An arginine projected from a helix of the target, a cytidine deaminase from Prolixibacteraceae, placing a positive charge amid methionine, alanine and leucine side chains. An 83-residue minibinder was modelled against this surface. All structures and binding changes described here were computational predictions rather than experimental observations.

Target sequence: MKTKEIKISISEFEKLDELPSVDQELTMQARASALLAYAPYSNYHVGTALRLADGTIVTGNNQENASSPLGTCAERAAIFWANANYPAVPIETIVVTAIDQNGNPAANVSPCGACRQVMLESQHRFQKPIRVILDSSNKIEVLDNVNGLLPLSFNGNSLKSIV

Starting binder: AGILTPAQQKAKQKKQIRALLKKVQKQLASGKVNKEQIIKQLKSINFDNVKSMIDEQIEMIRKGNPIAIKALIKILEALLKQA

In silico complex, binder last:
């Protein structure tokens, strides 16, 4: 039996004002975006803001559907729009935040597995790390790249070996 | 009577938010921000279920956070876009 360890480094902050100004501004845009989410079924409102390599900011929020497979997470809404409109510009930073079912800033914000895969594909597409900021009421977590959210991941290299 | 309906309360709230947004944008553009006036007006508005988010905005303004006013503008704009 062999054991393998994967180390994931997470920077944790208590307050938004501990981050650089550009990350604070991006986070506030994600929080504002969450207010516009369509979430009648979960009452969980997620907001996302992206900063692209050229300084462009793109926001997204979750858009639910009664047929849940047709729903879209905030991260997917933002990333797909950014990739469609700026197909040659890498995403540098993603902020995710949420408003809980009681209307308060959510604790322990964590993207779902599907959203993590969407982020990972964008990182793979441009071959550049994407910083992830998880903006929670109890803490702000920063990861240097998406791999920390999805170790042992599936990407285009996995598909090449299937031929 | 003197009791507002939910629709009248929402219309009053949005009217107050529009007035505050215009004032904040004007002060930001002039470079002369009256933080105490802005905080007073924020506290006079009933934000209902987003009160804790607004309280956090007030704290940022009190601390002199350099992005606080721009952040407030973004929050107020989003609240006005809500149906």
């Amino acid at each position: 039996m062999k054991t393998k360890e994967i180390k994931i480094s997470i920077s944790e902050f208590e307050k938004l004002d501990e981050l650089p100004s550009v990350d604070q501004e991006l986070t506030m845009q994600a929080r504002a975006s969450a207010l516009l989410a369509y979430a009648p079924y979960s009452n969980y409102h997620v907001g996302t803001a992206l900063r692209l390599a050229d300084g462009t900011i793109v926001t997204g929020n979750n858009q639910e559907n009664a047929s849940s497979p047709l729903g879209t997470c905030a991260e997917r809404a933002a990333i797909f729009w950014a990739n469609a409109n700026y197909p040659a510009v890498p995403i540098e930073t993603i902020v995710v935040t949420a408003i809980d079912q009681n209307g308060n800033p959510a604790a322990n914000v964590s993207p779902c597995g599907a959203c993590r895969q969407v982020m990972l594909e964008s990182q793979h597409r441009f071959q550049k790390p994407i910083r992830v900021i998880l903006d929670s009421s109890n803490k702000i977590e920063v990861l240097d790249n998406v791999n920390g959210l999805l170790p042992l991941s599936f990407n285009g290299n996995s598909l090449k070996s299937i031929v | 009577a003197g009791i507002l309906t939910p629709a009248q309360q929402k219309a009053k709230q949005k009217k107050q938010i529009r007035a505050l947004l215009k004032k904040v944008q004007k002060q930001l553009a002039s470079g002369k921000v009256n933080k105490e006036q802005i905080i007073k007006q924020l506290k006079s508005i009933n934000f209902d279920n987003v009160k804790s988010m607004i309280d956090e905005q007030i704290e940022m303004i009190r601390k002199g956070n350099p992005i606080a006013i721009k952040a407030l503008i973004k929050i107020l704009e989003a609240l006005l876009k809500q149906a």

That arginine, R31, lay beside the target's nonpolar M28, A32, L35 and L36, with its polar D17, Q24 and E25 to one side and a loop carrying G103 to P105 nearby. The binder met them mainly with its third and fourth helices and the connecting loop. Each mutant was made by editing the parent, meaning the best binder so far.

The first mutant combined N65L, P66H and A78Y. In the binder's connecting loop, N65 had hydrogen-bonded to target Q24 and P66 had no steady partner, while A78 on the fourth helix had nestled against target A32, L35 and L36. Predicted affinity was far lower, and no reliable bound arrangement emerged. Tyrosine may have been too large for the alanine's space, and leucine could not replace the amide's hydrogen bond.

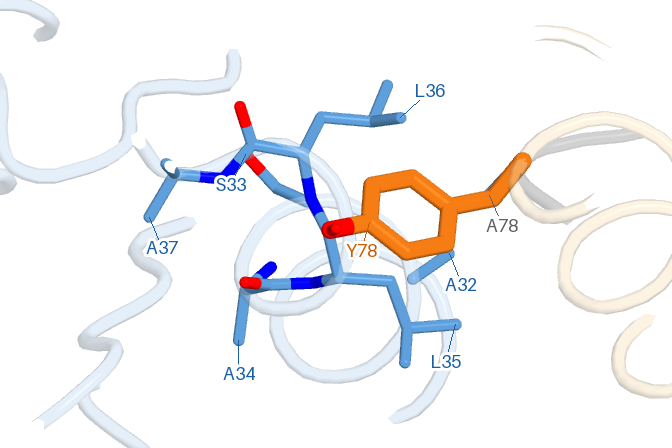
A78Y overlaid on the parent's pose near target A32, L35 and L36, with the old side chain gray, the new one orange and target residues blue. Only one of the repeated predictions is pictured each time, with dashes for its possible hydrogen bonds; the text counts only contacts that most of the models share.

I67T and A78K altered the same alanine and a loop isoleucine that had rested on target Q24 and E25. The pair was predicted to weaken binding greatly. The binder could not be placed with confidence, plausibly because lysine brought length and charge to a nonpolar patch.

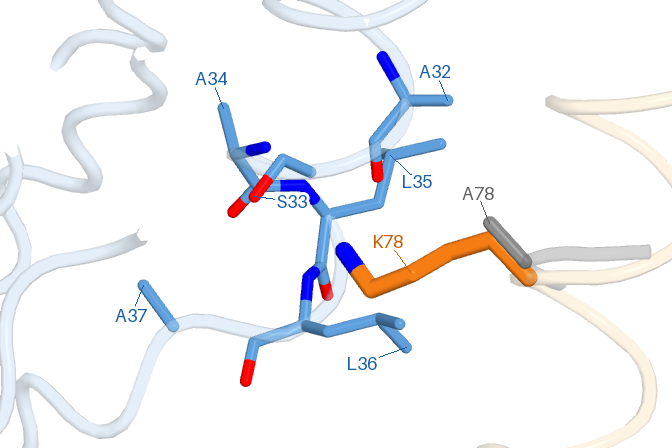
A78K overlaid on the parent's pose beside target A32, L35 and L36.

K63E accompanied A78E in the next mutant. Binder K63 had formed a salt bridge with target D17, close to the like charge of target K15. Predicted affinity fell steeply, leaving the pose uncertain. One glutamate may have repelled D17, while the other would have had to shed water beside leucines.

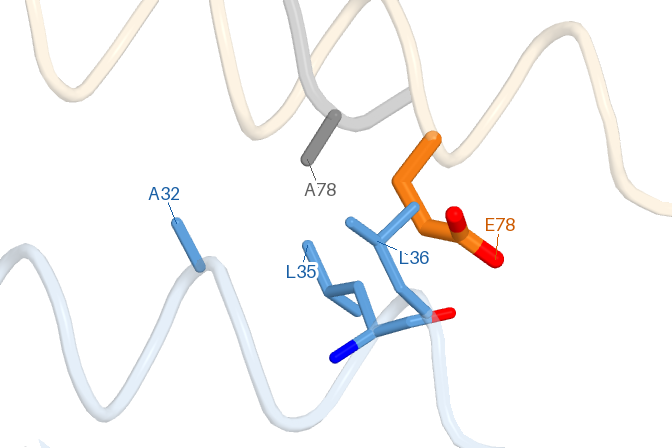
A78E with target A32, L35 and L36.

A78E was also combined with E56L and Q57E. On the binder's third helix, E56 had formed a salt bridge with target R31, and Q57 had grazed target M28. Binding was predicted to be much weaker, again without a dependable pose. Losing the charge pair probably hurt, although the glutamate at 78 could have sufficed.

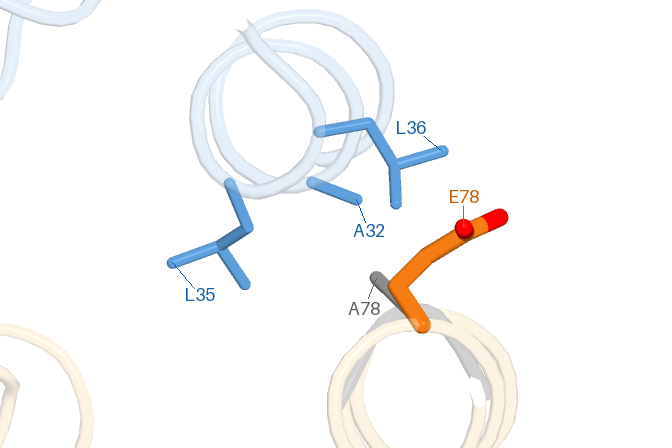
A78E in this mutant, beside target A32, L35 and L36.

A71V and I75V edited the fourth helix, where A71 had touched target M28 and I75 had spanned target M28, A32 and L35. This mutant had far lower predicted affinity. V71 reached target E25 as well as M28, but V75 only skimmed the surface, and binder M53 traded target L35 for M28. Extra bulk at 71 may have shifted the helices out of their fit.

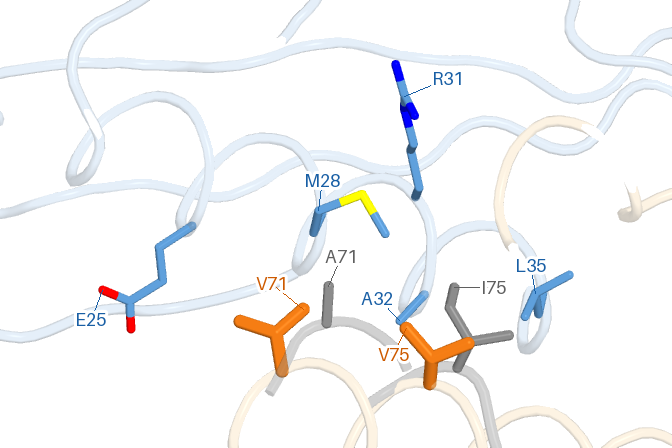
I75V and A71V among target E25, M28, R31, A32 and L35.

M53L, I67V and Q82L were spread across the interface. Binder M53 had lain against target L35 and I99, I67 against target Q24 and E25, and Q82 had hydrogen-bonded to the backbone of target L35. The edits were predicted to weaken binding severely. No trustworthy pose remained to show why, though leucine's side chain could not have kept the glutamine's bond.

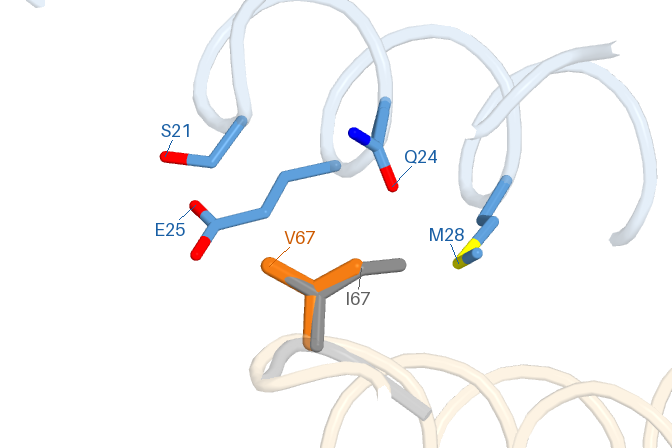
I67V near target S21, Q24, E25 and M28.

A71G removed the methyl group facing target M28, and K81R replaced a lysine lying on target L36. Predicted affinity was higher, and both edits entered the parent. R81 kept the leucine contact, while G71 scarcely reached the methionine. Binder N49, M60 and I67 gained contacts with target G103, L16 and S21 respectively, although I75 lost its packing. The smaller residue may have let the binder resettle, but neither edit was tested alone.

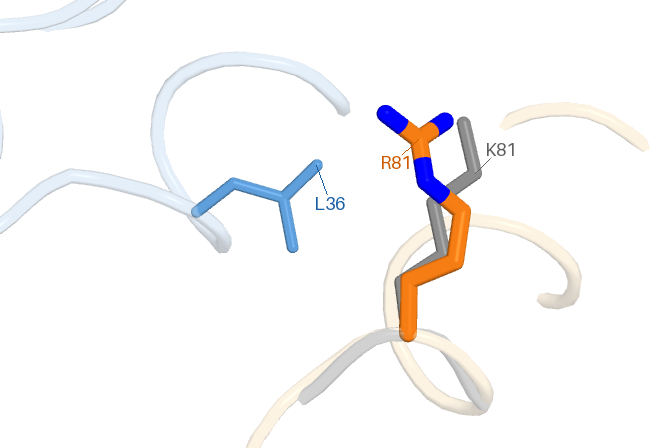
K81R beside target L36.

E56S, I67F and K74I followed. Binder E56 had paired with target R31, I67 had covered target S21, Q24, E25 and M28, and K74 had leaned on target Q29. Predicted binding weakened sharply. I74 preserved its contact, but S56 hardly reached the arginine, and F67 retained only target S21 and E25. The missing salt bridge and a poorly fitting ring were both likely costs.

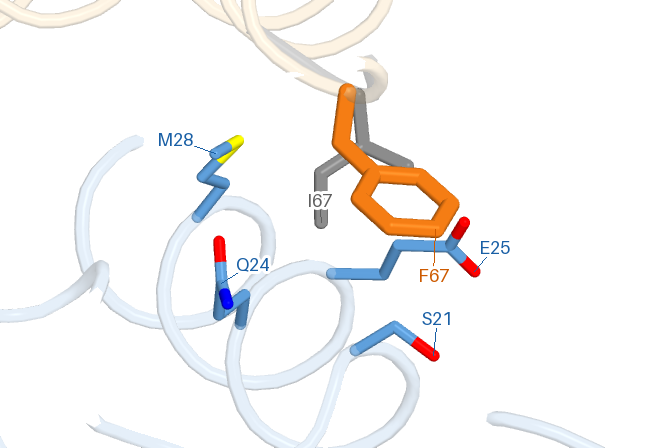
I67F with target S21, Q24, E25 and M28.

N49Q, I67T and G71F changed the asparagine against target G103, the same loop isoleucine, and the glycine near target M28. The result was a much lower predicted affinity. Q49 made only glancing contacts, T67 held only target E25, and F71 lay on target E25 and M28. Binder M60 lost its contact with that methionine, suggesting that the ring had displaced existing packing.

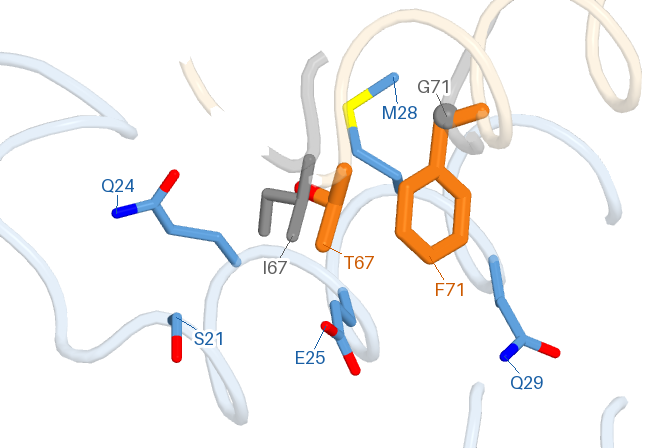
I67T and G71F near target S21, Q24, E25, M28 and Q29.

Another mutant carried K35Q, S52P and I67V. Binder K35 had no lasting target contact, S52 had brushed target P105, and I67 had stretched from target S21 to M28. Together the edits were predicted to strengthen binding, and this mutant became the parent. P52 settled against the target proline, V67 touched target Q24 and M28, and Q35 stayed free. Nonpolar contact between the proline rings was a plausible, though unisolated, source of the gain.

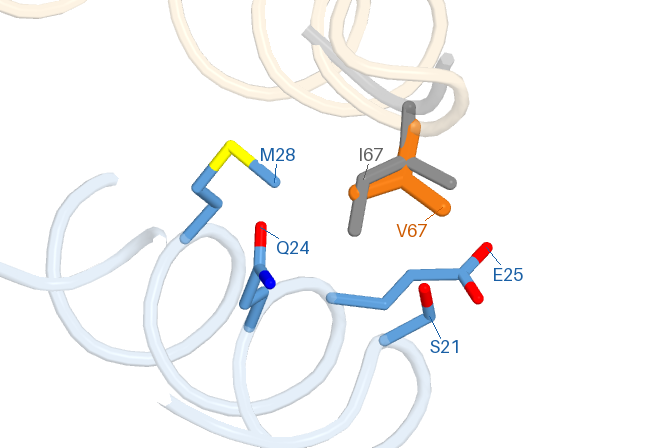
I67V in this mutant, beside target S21, Q24, E25 and M28.

G2P and I3N, at positions without steady target contacts, came with Q57L, whose glutamine had lightly touched target M28. Predicted affinity rose, and all three were carried forward. Contacts at the edited positions were unchanged and did not explain this. Elsewhere, binder M53 gained target P105, I75 gained target R31, and E56 hydrogen-bonded to the backbone of target L16, so the effect may have been indirect.

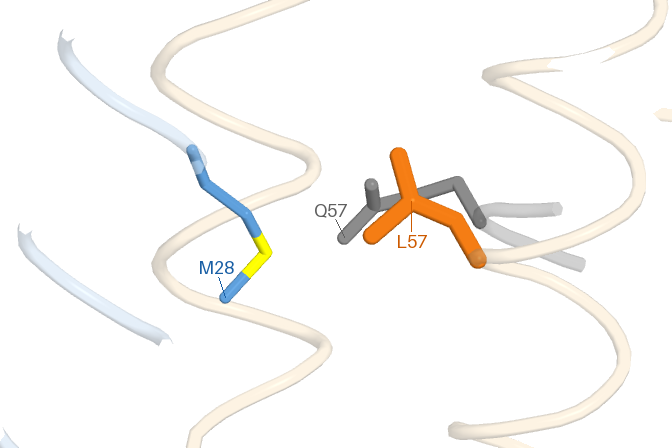
Q57L beside target M28.

E56R, M60Y and K70D came next. Binder E56 had held target R31 and the L16 backbone, M60 had contacted target L16 and M28, and K70 had just reached target E25. Binding was predicted to be far weaker, with no convincing pose. Both charge reversals could have set like charges face to face, obscuring any effect of the tyrosine.

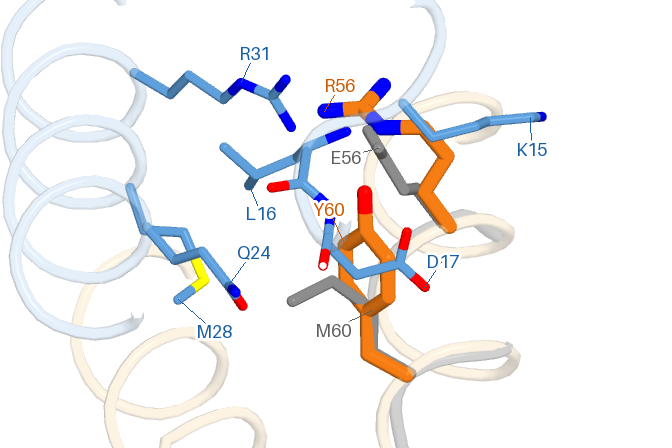
M60Y and E56R overlaid on the parent's pose near target L16, D17, M28 and R31.

E59N, M60F and L79Y replaced a glutamate with no regular partner, the methionine on target L16 and M28, and a leucine on target L35. Predicted affinity was lower. Both rings kept the old contacts, and F60 added target D17. However, binder E56 lost its backbone hydrogen bond, and M53 left target I99 and P105 for L35. Accommodating the rings may have disturbed these neighbours.

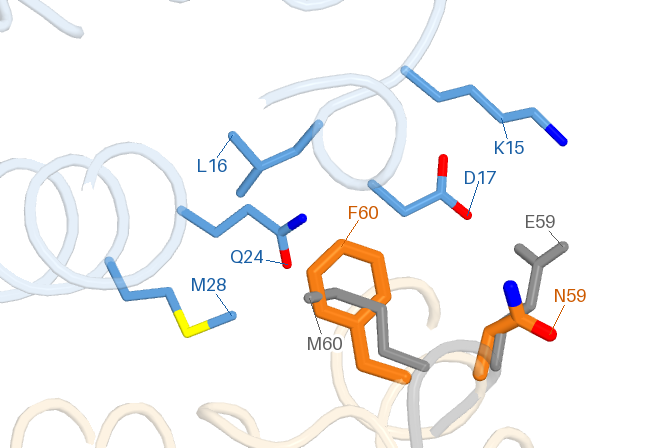
M60F and E59N with target K15, L16, D17, Q24 and M28.

E56R was then joined by I75M and R81L. Alongside the E56 salt bridge, binder I75 had touched target R31 and A32, and R81 had touched target L36. A large drop in predicted affinity followed. M75 and L81 kept those partners, but R56 placed its positive charge beside target R31, and binder N49 and P52 lost their packing on the target loop. Repulsion seemed the likeliest cause.

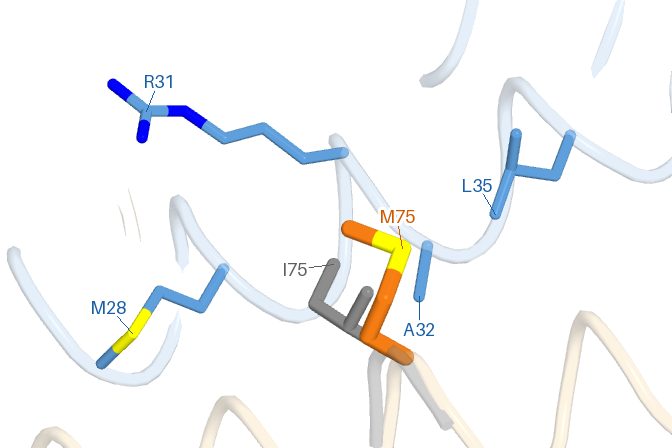
I75M among target M28, R31, A32 and L35.

V67L lengthened the side chain resting on target Q24 and E25, and I75R replaced the one against target R31 and A32. These edits were predicted to weaken binding greatly, and the binder's placement became uncertain. The new arginine may have repelled the target's, and leucine may have fitted less well than a side chain branched near the backbone.

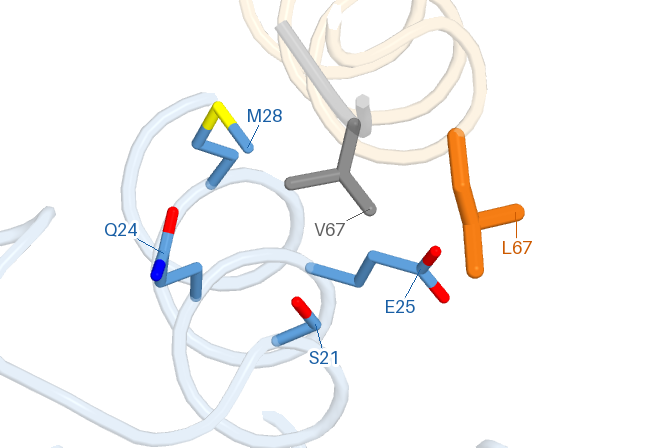
V67L overlaid on the parent's pose near target S21, Q24, E25 and M28.

I17V and Q25K edited the binder's first helix, where neither residue had consistently met the target. Predicted affinity was essentially unchanged, and the parent was retained. The replacements also stayed clear of the interface, which probably explained their neutrality.

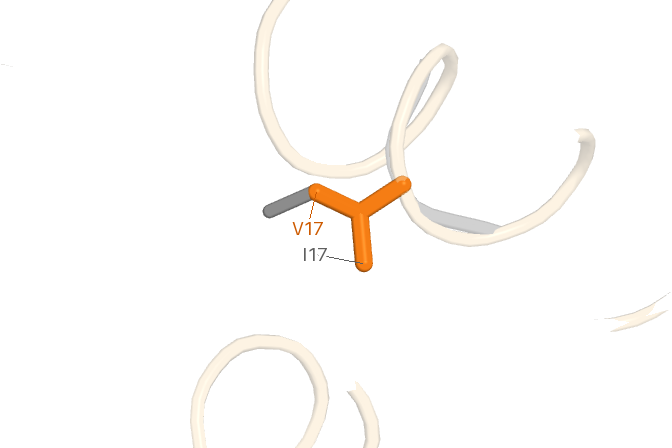
I17V, with no target residue close enough to be drawn.

N49S, M53Q and E56H were made together. Binder N49 had hydrogen-bonded to the backbone of target G103, M53 had lain among target R31, I99 and P105, and E56 had linked target R31 and L16. Predicted affinity was far lower. S49 and H56 still touched target G103 and L16 respectively, but the hydrogen bonds and salt bridge were gone, and Q53 made only faint contact. Losses of polar pairing and nonpolar packing probably compounded each other.

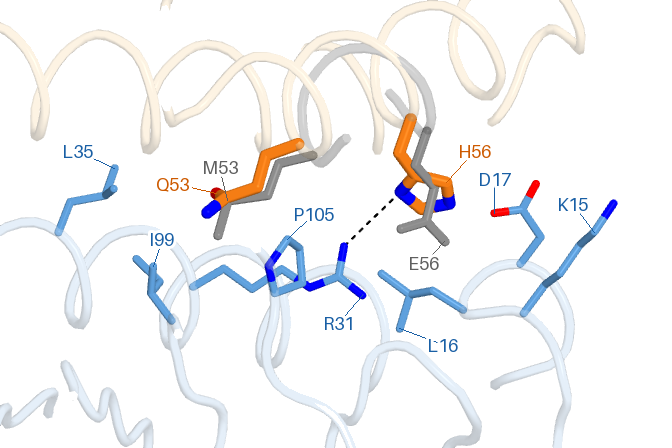
E56H and M53Q near target L16, R31, L35, I99 and P105.

The best design therefore carried A71G, K81R, K35Q, S52P, I67V, G2P, I3N and Q57L. Its predicted affinity was far higher than that of the starting binder, and its interface was modelled with confidence.

Final binder: APNLTPAQQKAKQKKQIRALLKKVQKQLASGKVNQEQIIKQLKSINFDNVKPMIDELIEMIRKGNPVAIKGLIKILEALLRQA

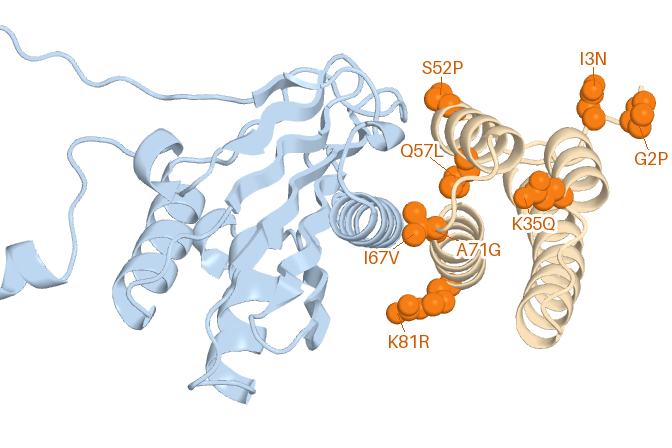
The final complex, with the target pale blue, the binder pale orange and side chains that differ from the start as orange spheres.

The predictions favored glutamate at binder position 56, pairing with target R31 and the L16 backbone. Around it they favored nonpolar packing: P52 on target P105, flexible M53 among target R31, I99 and P105, M60 on target L16 and M28, and I75 on target R31 and A32. Valine or isoleucine suited position 67. Small residues suited the fourth helix, with glycine at 71 and alanine at 78, while L79 and R81 covered target L35 and L36. At the rim, the favored design kept K63 paired with target D17, K74 against target Q29, and the amides of N49, N65 and Q82 hydrogen-bonded to target G103, Q24 and L35 respectively.

The predictions disfavored bulk or charge at 78, larger residues at 71, aromatic rings at 60, positive charge facing target R31, and every replacement tried for E56. Because the edits always came in groups, each of these preferences remained an inference from combinations.